Biochemist: Our target is a DUF1499 domain-containing protein from Planctomycetia.

Its sequence, possibly a single domain, is: MNTLLASCPDKPNCVSSQATRAEQAMPPLHFSGDHPQALEAVVTLLSSMPRVKLVERQANSLHFTFTSLVLRFVDDVEFAIAPDTQLLHFRSASRLGYSDLGANRKRMTMLCEQLCQQGIFTLAPAPQTS

The starting design, a 71-residue minibinder, is: SLPKFAKDFPSELSDLVRDVHVLNEMIEAEKKKKNASQKEIKRLQRIIKDAIKEFFRIMGKRYLAAKAEDQ

Modelled complex:
């Protein structure tokens, strides 16, 4: 569970459903149905978006890149499902720089909202708070 | 919640804000140079202006496409 996706570096340009610091944490998504169905829904949504590329697909994980319009900042957006769970975990992080001015959080918020509109995803509580 | 054509607007806007912020930092860095180039500063300012215009052009096209689909 704790090694499903890489931890966020100590920078404000990363959000993760497994992060414990408030500035990096977002709740994962709960889903109904089987794991391939949940992953396919993610692929379908993200593949329809501009400047998004599917870089790698594995049995229980996905890796996309998002590229900004002008300066071509690349952010890595990853999804994973832990064995024996119905939780879709995610991480969105910039490759360069220190601050993303909230870009990664805004992106993941939008993606989670659109996934939840599909009916098989709902927000789950973030488990870590201090 | 946002209408369908604008659902990715917060993310697209955040990307633009990040791009504009970095361009503004480049402008401020140029101003601090011993031999600052006003031509370079104006070029960077133009890039910001054009980026904002292009962003709204793209959003306008999405709005019109969504409106046509409703008919």
């Amino acid at each position: 569970m704790n090694t499903l996706l890489a931890s966020c570096p100590d920078k404000p340009n990363c959000v993760s459903s497994q992060a414990t610091r408030a500035e990096q944490a977002m709740p994962p998504l709960h889903f109904s149905g089987d794991h391939p169905q949940a992953l396919e829904a993610v692929v379908t949504l993200l593949s329809s978006m501009p400047r998004v590329k599917l870089v790698e697909r594995q049995a229980n994980s996905l890796h996309f890149t998002f590229t900004s319009l002008v300066l071509r900042f690349v952010d890595d957006v990853e999804f994973a499902i832990a064995p024996d769970t119905q939780l879709l975990h995610f991480r969105s992080a910039s490759r360069l720089g220190y601050s993303d001015l909230g870009a990664n959080r805004k992106r993941m918020t939008m993606l989670c909202e659109q996934l939840c509109q599909q009916g098989i995803f709902t927000l789950a509580p973030a488990p870590q708070t201090s | 919640s946002l209408p369908k054509f604008a659902k990715d607007f917060p993310s697209e806007l955040s990307d633009l804000v990040r791009d504009v912020h970095v361009l503004n930092e480049m402008i401020e860095a140029e101003k601090k140079k011993k031999n600052a180039s006003q031509k370079e500063i104006k070029r960077l300012q133009r890039i910001i202006k054009d980026a904002i215009k292009e962003f709204f052009r793209i959003m306008g096209k999405r709005y019109l496409a969504a409106k046509a689909e409703d008919q």

What is the site like?

Structural biologist: The target offers a hydrophobic stretch, Leu69, Val70, Leu71 and Phe73, alongside polar Ser68 and charged Arg51, Asp75, Lys106 and Arg107. The binder meets it mainly through its first helix. All structures and binding changes here come from a model's assessment of each interface, not from measurement.

Biochemist: Binder Glu12 pairs with target Arg51, Arg18 bonds to target Asp75 and Ser94, and Ile58, in the second helix, grazes target Leu69. Do p.Glu12Met, p.Arg18Phe and p.Ile58Val compromise recognition?

Structural biologist: Yes, predicted recognition suffers, and the binder has no reliable placement. Losing the salt bridges is a plausible cause.

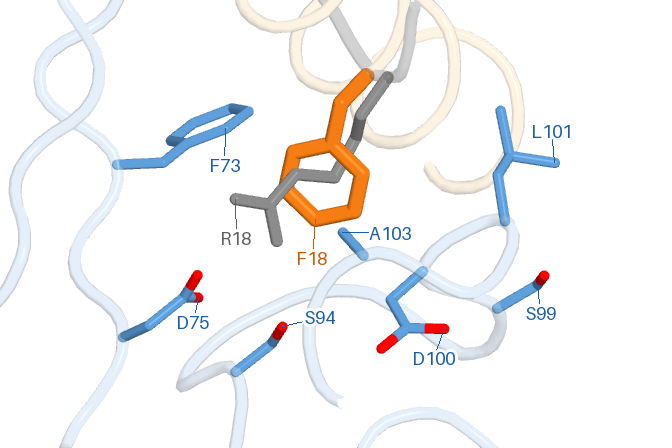
The p.Arg18Phe change near target Phe73, Asp75 and Ser94, with the old side chain gray, the new orange and target residues blue. Each close-up shows one of several predicted models, with close polar atoms joined by dashes; the text follows the consensus of the predictions, so the two can differ.

Biochemist: Binder Lys7 hydrogen-bonds to target Gln117. Should p.Lys7Ala be considered a downgrade from the parent sequence?

Structural biologist: No, it is modelled as a lateral move and is not kept. Alanine makes no lasting contact, suggesting that bond is dispensable.

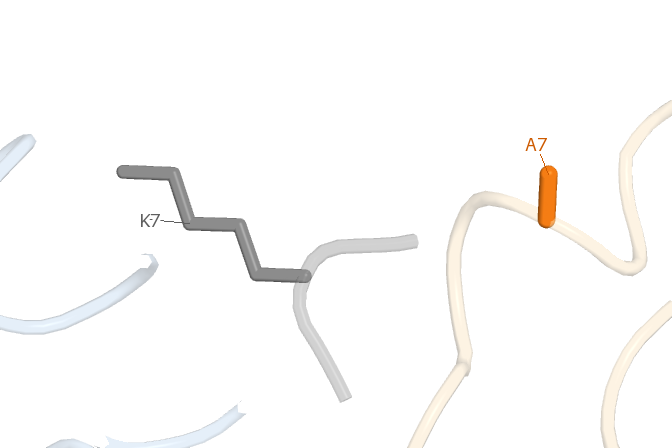
The p.Lys7Ala change, with the old binder laid onto the new pose.

Biochemist: Binder Ser14 rests against target Ala103 and Lys106, Asp19 bonds to target Ser68 and nearby backbone, and Leu23 touches target Leu71. Suppose we introduce p.Ser14Met, p.Asp19Thr and p.Leu23Trp?

Structural biologist: Binding is expected to weaken. No trustworthy pose emerges, so crowding and lost hydrogen bonds are only guesses.

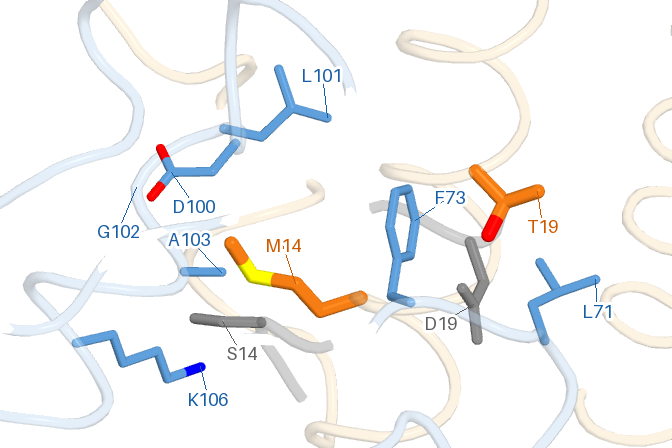
The p.Asp19Thr and p.Ser14Met changes near target Leu71, Phe73, Ala103 and Lys106.

Biochemist: Is the effect of p.Ile58Asp, where the binder brushes target Leu69, positive, negative or null?

Structural biologist: Positive for predicted affinity, so this becomes the parent sequence. Asp58 has no steady partner. Binder Asp8 gains a hydrogen bond to target Gln114, but local contacts do not explain the gain.

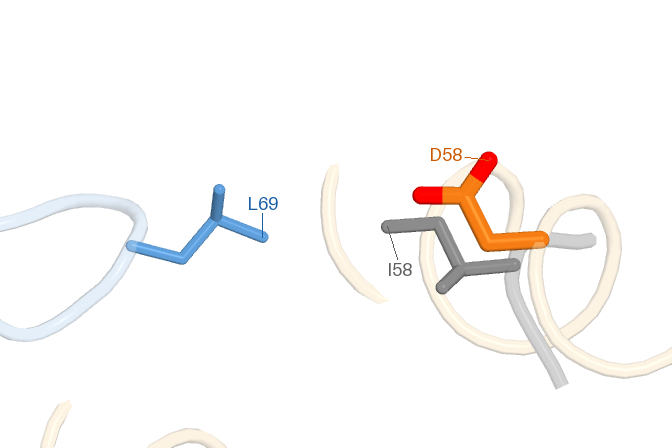
The p.Ile58Asp change beside target Leu69.

Biochemist: Binder Val22 sits against target Leu71 and Phe73, while Asn24 has no regular partner. If the parent sequence acquires p.Val22Ile and p.Asn24Leu, which way does binding move?

Structural biologist: Downward, the model predicts, leaving the pose uncertain. Isoleucine may be too bulky there, though neither change is isolated.

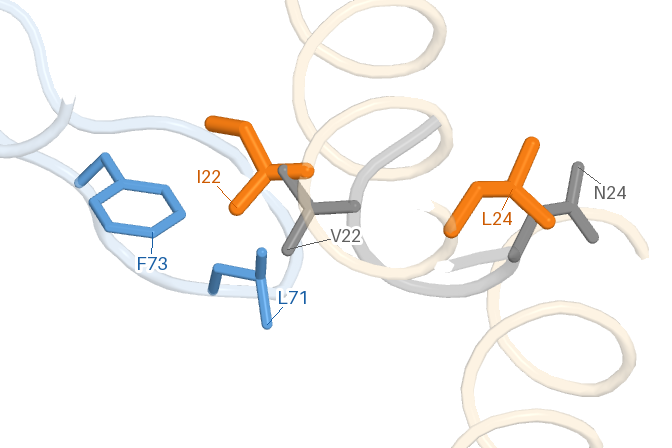
The p.Val22Ile and p.Asn24Leu changes with target Leu71 and Phe73.

Biochemist: Binder Lys7 now skims target Met110 and Gln114; Lys32 and Lys39 lack stable contacts. Predict how p.Lys7Glu, p.Lys32Ala and p.Lys39Glu affect complex formation.

Structural biologist: It is predicted to be disfavoured. The binder becomes considerably more negative, but there is no dependable pose to show whether that matters.

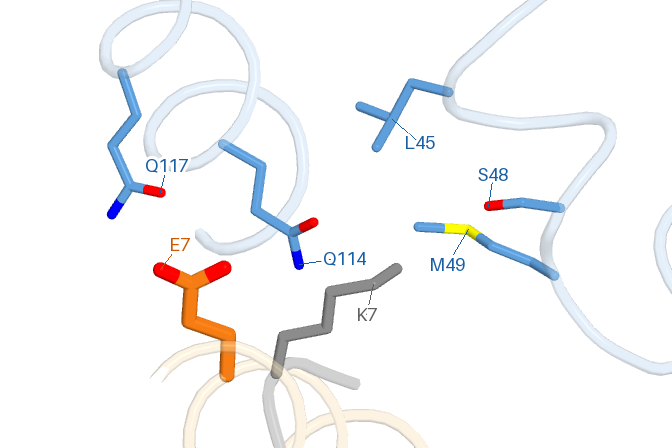
The p.Lys7Glu change, laid onto the earlier pose, near target Gln114 and Gln117.

Biochemist: Binder Asp15 pairs with target Arg107, Asp19 bonds to target Ser68 and the Val70 backbone, and Ile47 grazes that valine. Do p.Asp15Gln, p.Asp19Glu and p.Ile47Val compromise recognition?

Structural biologist: Yes, in the prediction. Glu19 keeps those bonds and adds contacts, and Val47 changes little, but neutral Gln15 loses the salt bridge. That loss or the longer side chain at 19 could be responsible.

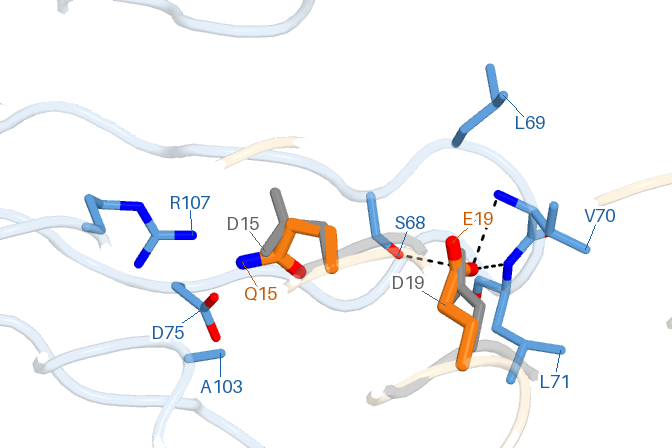
The p.Asp19Glu and p.Asp15Gln changes near target Ser68, Val70, Asp75 and Arg107.

Biochemist: Binder Glu12 now only just reaches target Pro50 and Arg51. Is the p.Glu12Asp variant a downgrade?

Structural biologist: Yes, a predicted downgrade. Asp12 forms a salt bridge with target Arg51, so the contacts do not account for the decline.

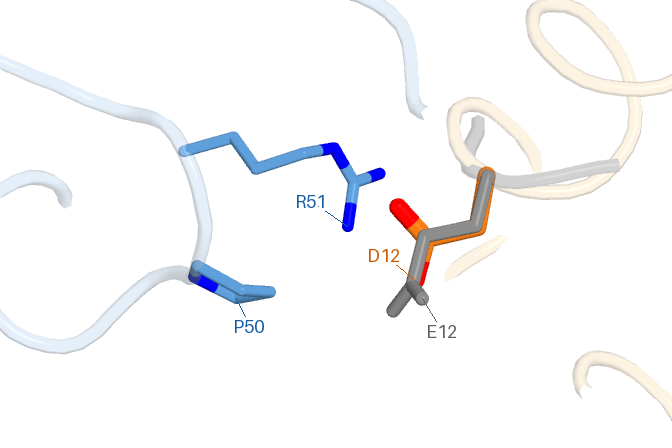
The p.Glu12Asp change beside target Pro50 and Arg51.

Biochemist: Binder Arg18 engages target Asp75 and Ser94, Asp19 bonds to target Ser68, and Arg62 brushes target Pro50. What would happen with p.Arg18Lys, p.Asp19Gln and p.Arg62Leu?

Structural biologist: Probably little change in computed binding, so the parent sequence stays. Lys18 touches only target Ala103, Gln19 retains the serine bond, and Leu62 is unengaged. The pose shifts, bringing binder Val22 against target Leu96 and Gly97, which may offset the lost arginine bonds.

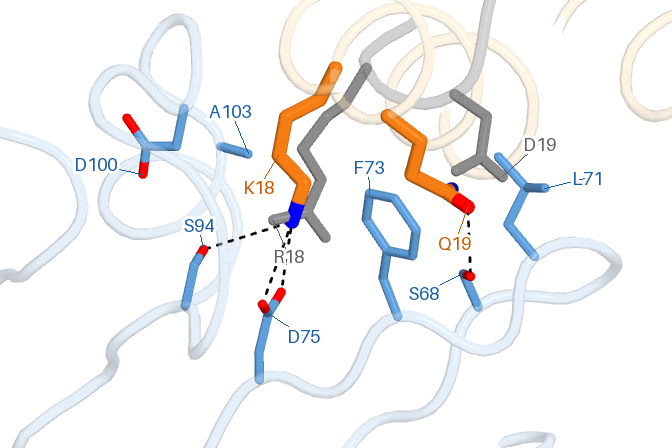
The p.Arg18Lys and p.Asp19Gln changes near target Ser68, Asp75, Ser94 and Ala103.

Biochemist: Binder Pro10 lightly touches target Lys106, as Glu12 does target Arg51. Is the effect of p.Pro10Glu with p.Glu12Asp positive, negative or null?

Structural biologist: Strongly positive for predicted affinity, and both are carried forward. In a shifted pose, Glu10 forms a salt bridge with target Lys106, while Asp12 pairs with target Arg51 and contacts Leu69. Since p.Glu12Asp alone fares worse, the change at 10 makes the difference, perhaps in cooperation with it. Charge pairing may help, as may removing proline from a helix.

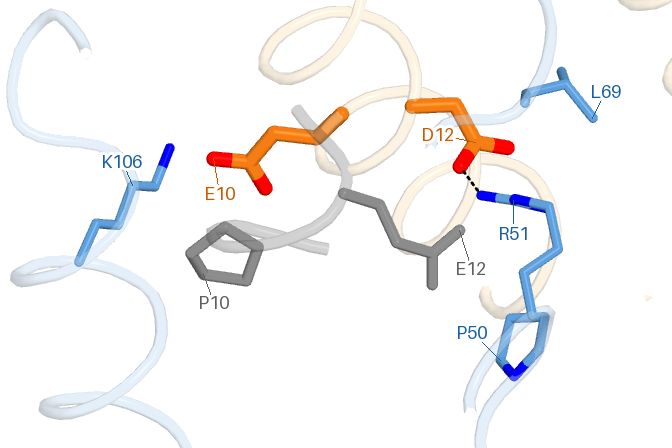
The p.Glu12Asp and p.Pro10Glu changes near target Arg51, Leu69 and Lys106.

Biochemist: Binder Asp19 bonds to target Ser68, and Val22 nestles against target Phe73, Leu96 and Gly97. With p.Asp19Glu and p.Val22Thr, where would binding move?

Structural biologist: Downward, most likely, according to the model. Glu19 adds backbone hydrogen bonds, but Thr22 loses target Gly97. A hydroxyl among hydrophobic neighbours may be costly, or glutamate may fit poorly.

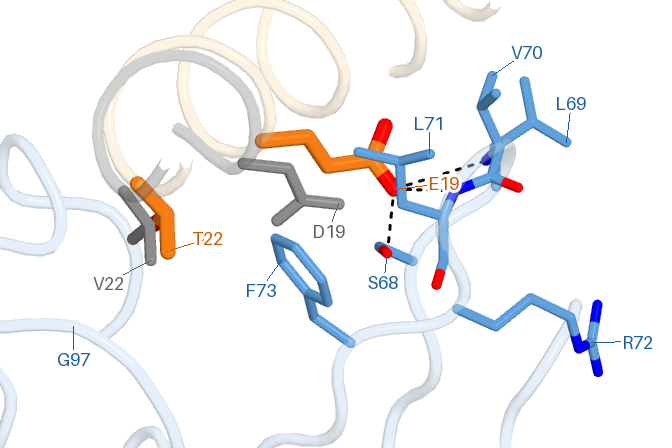
The p.Asp19Glu and p.Val22Thr changes near target Ser68, Leu71, Phe73 and Gly97.

Biochemist: Binder Glu10 pairs with target Lys106, Phe55 leans on target Val70, and Asp58 skims target Leu69. Predict the outcome of p.Glu10Asp, p.Phe55Ala and p.Asp58Leu.

Structural biologist: Complex formation is predicted to be about the same, and the variant is set aside. Asp10 loses the salt bridge and Ala55 scarcely reaches the valine, but Leu58 settles against target Leu69. That packing may compensate, or the bridge may matter little.

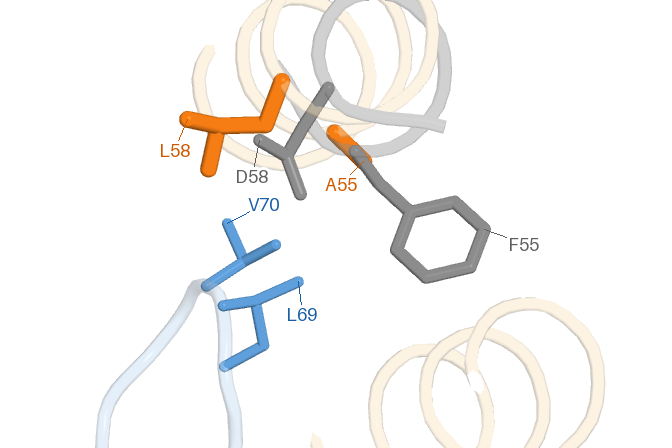
The p.Phe55Ala and p.Asp58Leu changes beside target Leu69 and Val70.

Biochemist: Binder Pro3 has no lasting contact, Ala51 rests on target Leu71, and Asp58 grazes target Leu69. Do p.Pro3Ala, p.Ala51Gly and p.Asp58Ile compromise recognition?

Structural biologist: No, predicted recognition improves, giving a new parent sequence. Ala3 stays unengaged, and the restored Ile58 now packs against target Leu69. Gly51 hardly touches target Leu71, which binder Leu16 now meets. Better hydrophobic fit is plausible, but no single change can take the credit.

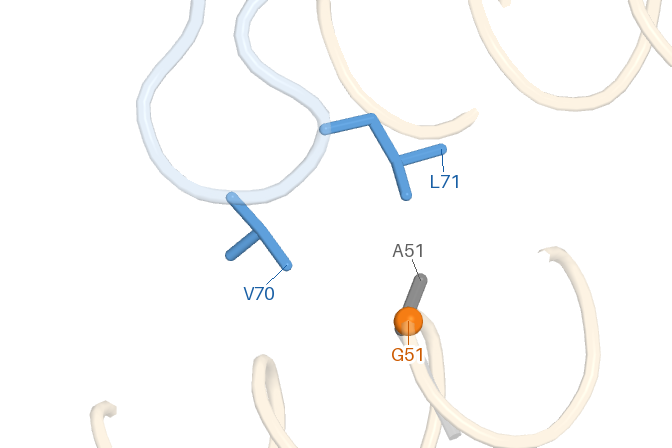
The p.Ala51Gly change beside target Val70 and Leu71.

Biochemist: Binder Asp19 contacts target Ser68, Leu71 and Phe73, while His21 lies against target Ser99 and Leu101. Does p.Asp19Glu with p.His21Ile count as a downgrade?

Structural biologist: Yes, a computed downgrade. Glu19 keeps the same partners, but Ile21 retains only the leucine, and binder Glu25 loses contacts with target Tyr98 and Ser99. A looser hold on that loop may contribute.

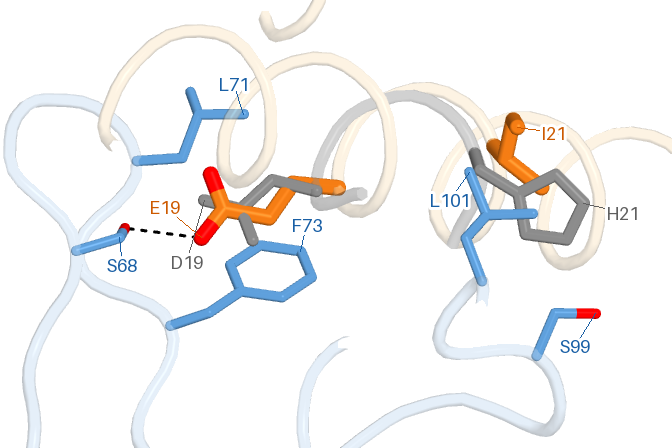
The p.Asp19Glu and p.His21Ile changes near target Ser68, Phe73, Ser99 and Leu101.

Biochemist: Binder Asp15 touches target Ser68, Arg18 bonds to target Asp75 and Ser94, and Arg62 sits near the like charge of target Arg51. Suppose p.Asp15Asn, p.Arg18Ile and p.Arg62Leu are introduced?

Structural biologist: Modelled binding weakens. Asn15 makes only glancing contacts and Leu62 no steady ones. Ile18 lies against target Asp100, Leu101 and Ala103 but cannot make arginine's polar bonds, a loss that probably outweighs any relief from repulsion.

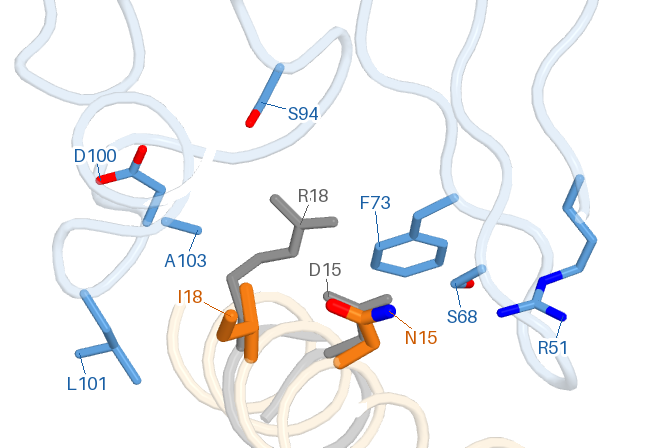
The p.Arg18Ile and p.Asp15Asn changes near target Ser68, Ser94, Asp100 and Leu101.

Biochemist: Binder Asp19 hydrogen-bonds to target Ser68, and Phe55 rests on target Val70. Are p.Asp19Phe and p.Phe55Tyr together positive, negative or null for affinity?

Structural biologist: Strongly negative, as predicted by the model. Tyr55 keeps its contact, while Phe19 touches target Ser68 and Phe73 without the hydrogen bond. Binder Leu16 and His21 also lose contacts, suggesting the added bulk disturbs the helix's seating.

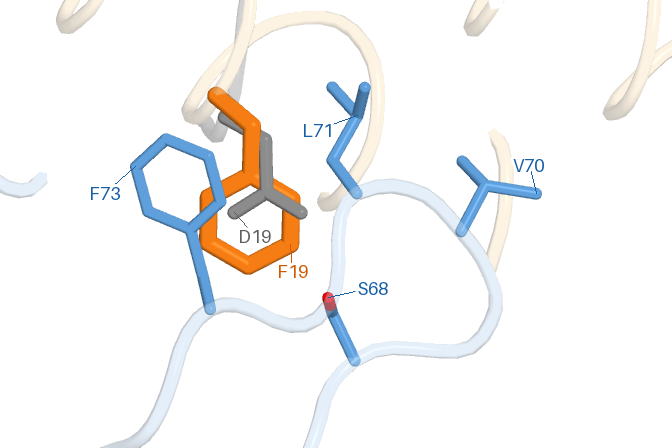
The p.Asp19Phe change among target Ser68, Val70, Leu71 and Phe73.

Biochemist: Binder Leu16 and Asp19 both lie against target Leu71. If the parent sequence acquires p.Leu16Asn and p.Asp19Ser, which way does binding go?

Structural biologist: Sharply downward in the prediction. Ser19 preserves aspartate's contacts, including the bond to target Ser68, whereas Asn16 merely brushes target Leu69 and Leu71. Lost hydrophobic packing, possibly with the smaller side chain at 19, is a likely reason.

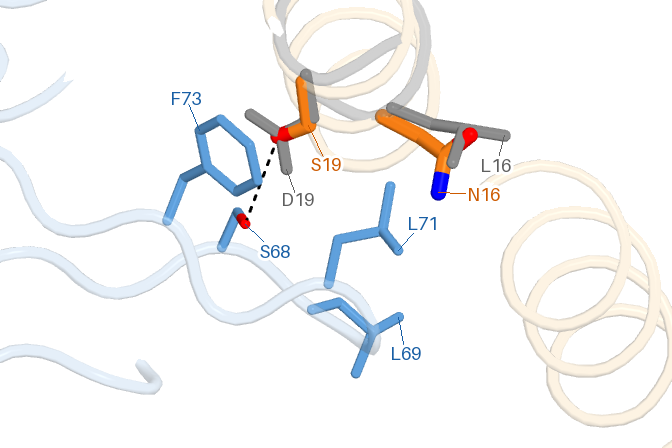
The p.Asp19Ser and p.Leu16Asn changes near target Ser68, Leu69 and Leu71.

Biochemist: Binder Ser14 skims target Lys106, and Asp19 bonds to target Ser68. Predict complex formation with p.Ser14Ala and p.Asp19Lys.

Structural biologist: It is predicted to be heavily disfavoured. Ala14 has no stable partner, Lys19 loses the hydrogen bond, and binder Arg18 loses its bonds to target Asp75 and Ser94. A long, positive neighbour may displace that arginine.

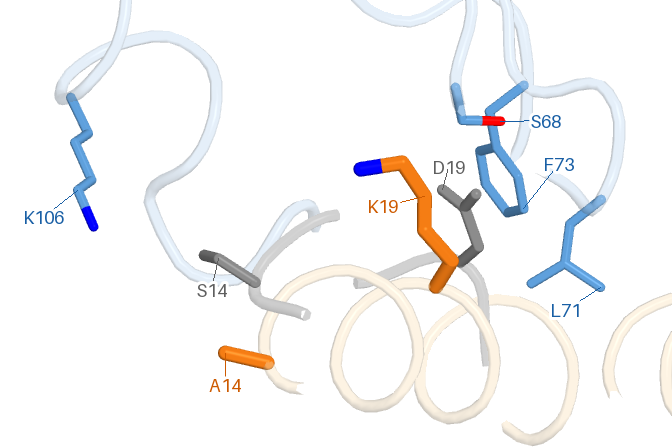
The p.Asp19Lys and p.Ser14Ala changes near target Ser68, Phe73 and Lys106.

Biochemist: Binder Asp19 has that same serine bond, and Ile47 grazes target Leu71. Does p.Asp19Lys with p.Ile47Val compromise recognition?

Structural biologist: Yes, predicted recognition falls steeply. Val47 still grazes the leucine, while Lys19 touches target Leu71 and Phe73 without bonding to Ser68. Binder Asp12 and Arg18 lose their salt bridges. Both Lys19 variants disrupt Arg18, which points toward the lysine, though it never appears alone.

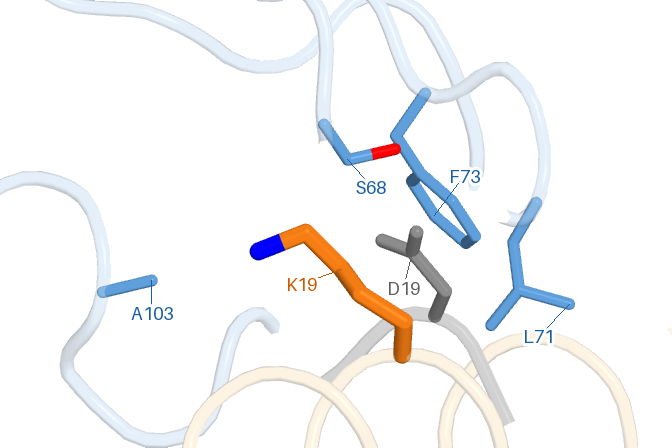
The p.Asp19Lys change near target Ser68, Leu71, Phe73 and Ala103.

Biochemist: Which design comes out best overall?

Structural biologist: The one carrying p.Pro3Ala, p.Pro10Glu, p.Glu12Asp and p.Ala51Gly, with position 58 back to isoleucine. Its predicted binding is far better than the starting design's, and its interface is modelled with confidence.

Its sequence is: SLAKFAKDFESDLSDLVRDVHVLNEMIEAEKKKKNASQKEIKRLQRIIKDGIKEFFRIMGKRYLAAKAEDQ

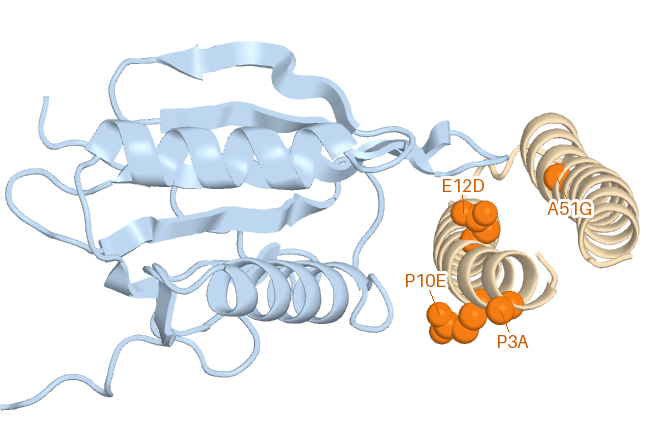
The whole final complex, with the target pale blue, the binder pale orange and side chains that differ from the start as orange spheres.

Biochemist: So what does this target want from a binder?

Structural biologist: The predictions favour a first helix that combines charge pairing with hydrophobic packing. Binder Glu10 and Asp12 meet target Lys106 and Arg51, although Asp12 alone is unfavourable. Binder Arg18 reaches target Asp75 and Ser94, and a compact Asp19 accepts a hydrogen bond from target Ser68. Lysine at 18 with glutamine at 19 is tolerated in an earlier parent sequence, without gain.

Around these, binder Leu16, Val22, Leu23, Phe55 and Ile58 cover the target's hydrophobic stretch, while binder His21 and Glu25 hold the target loop around Ser99. Position 58 seems to depend on context: aspartate is favoured early, and isoleucine returns alongside other changes after the pose shifts.

The predictions disfavour variants with lysine, phenylalanine or even glutamate at 19, hydrophobic replacements at 18, or polar residues at 16 and 22. Those warnings all come from combined changes, so they describe tendencies rather than isolated effects.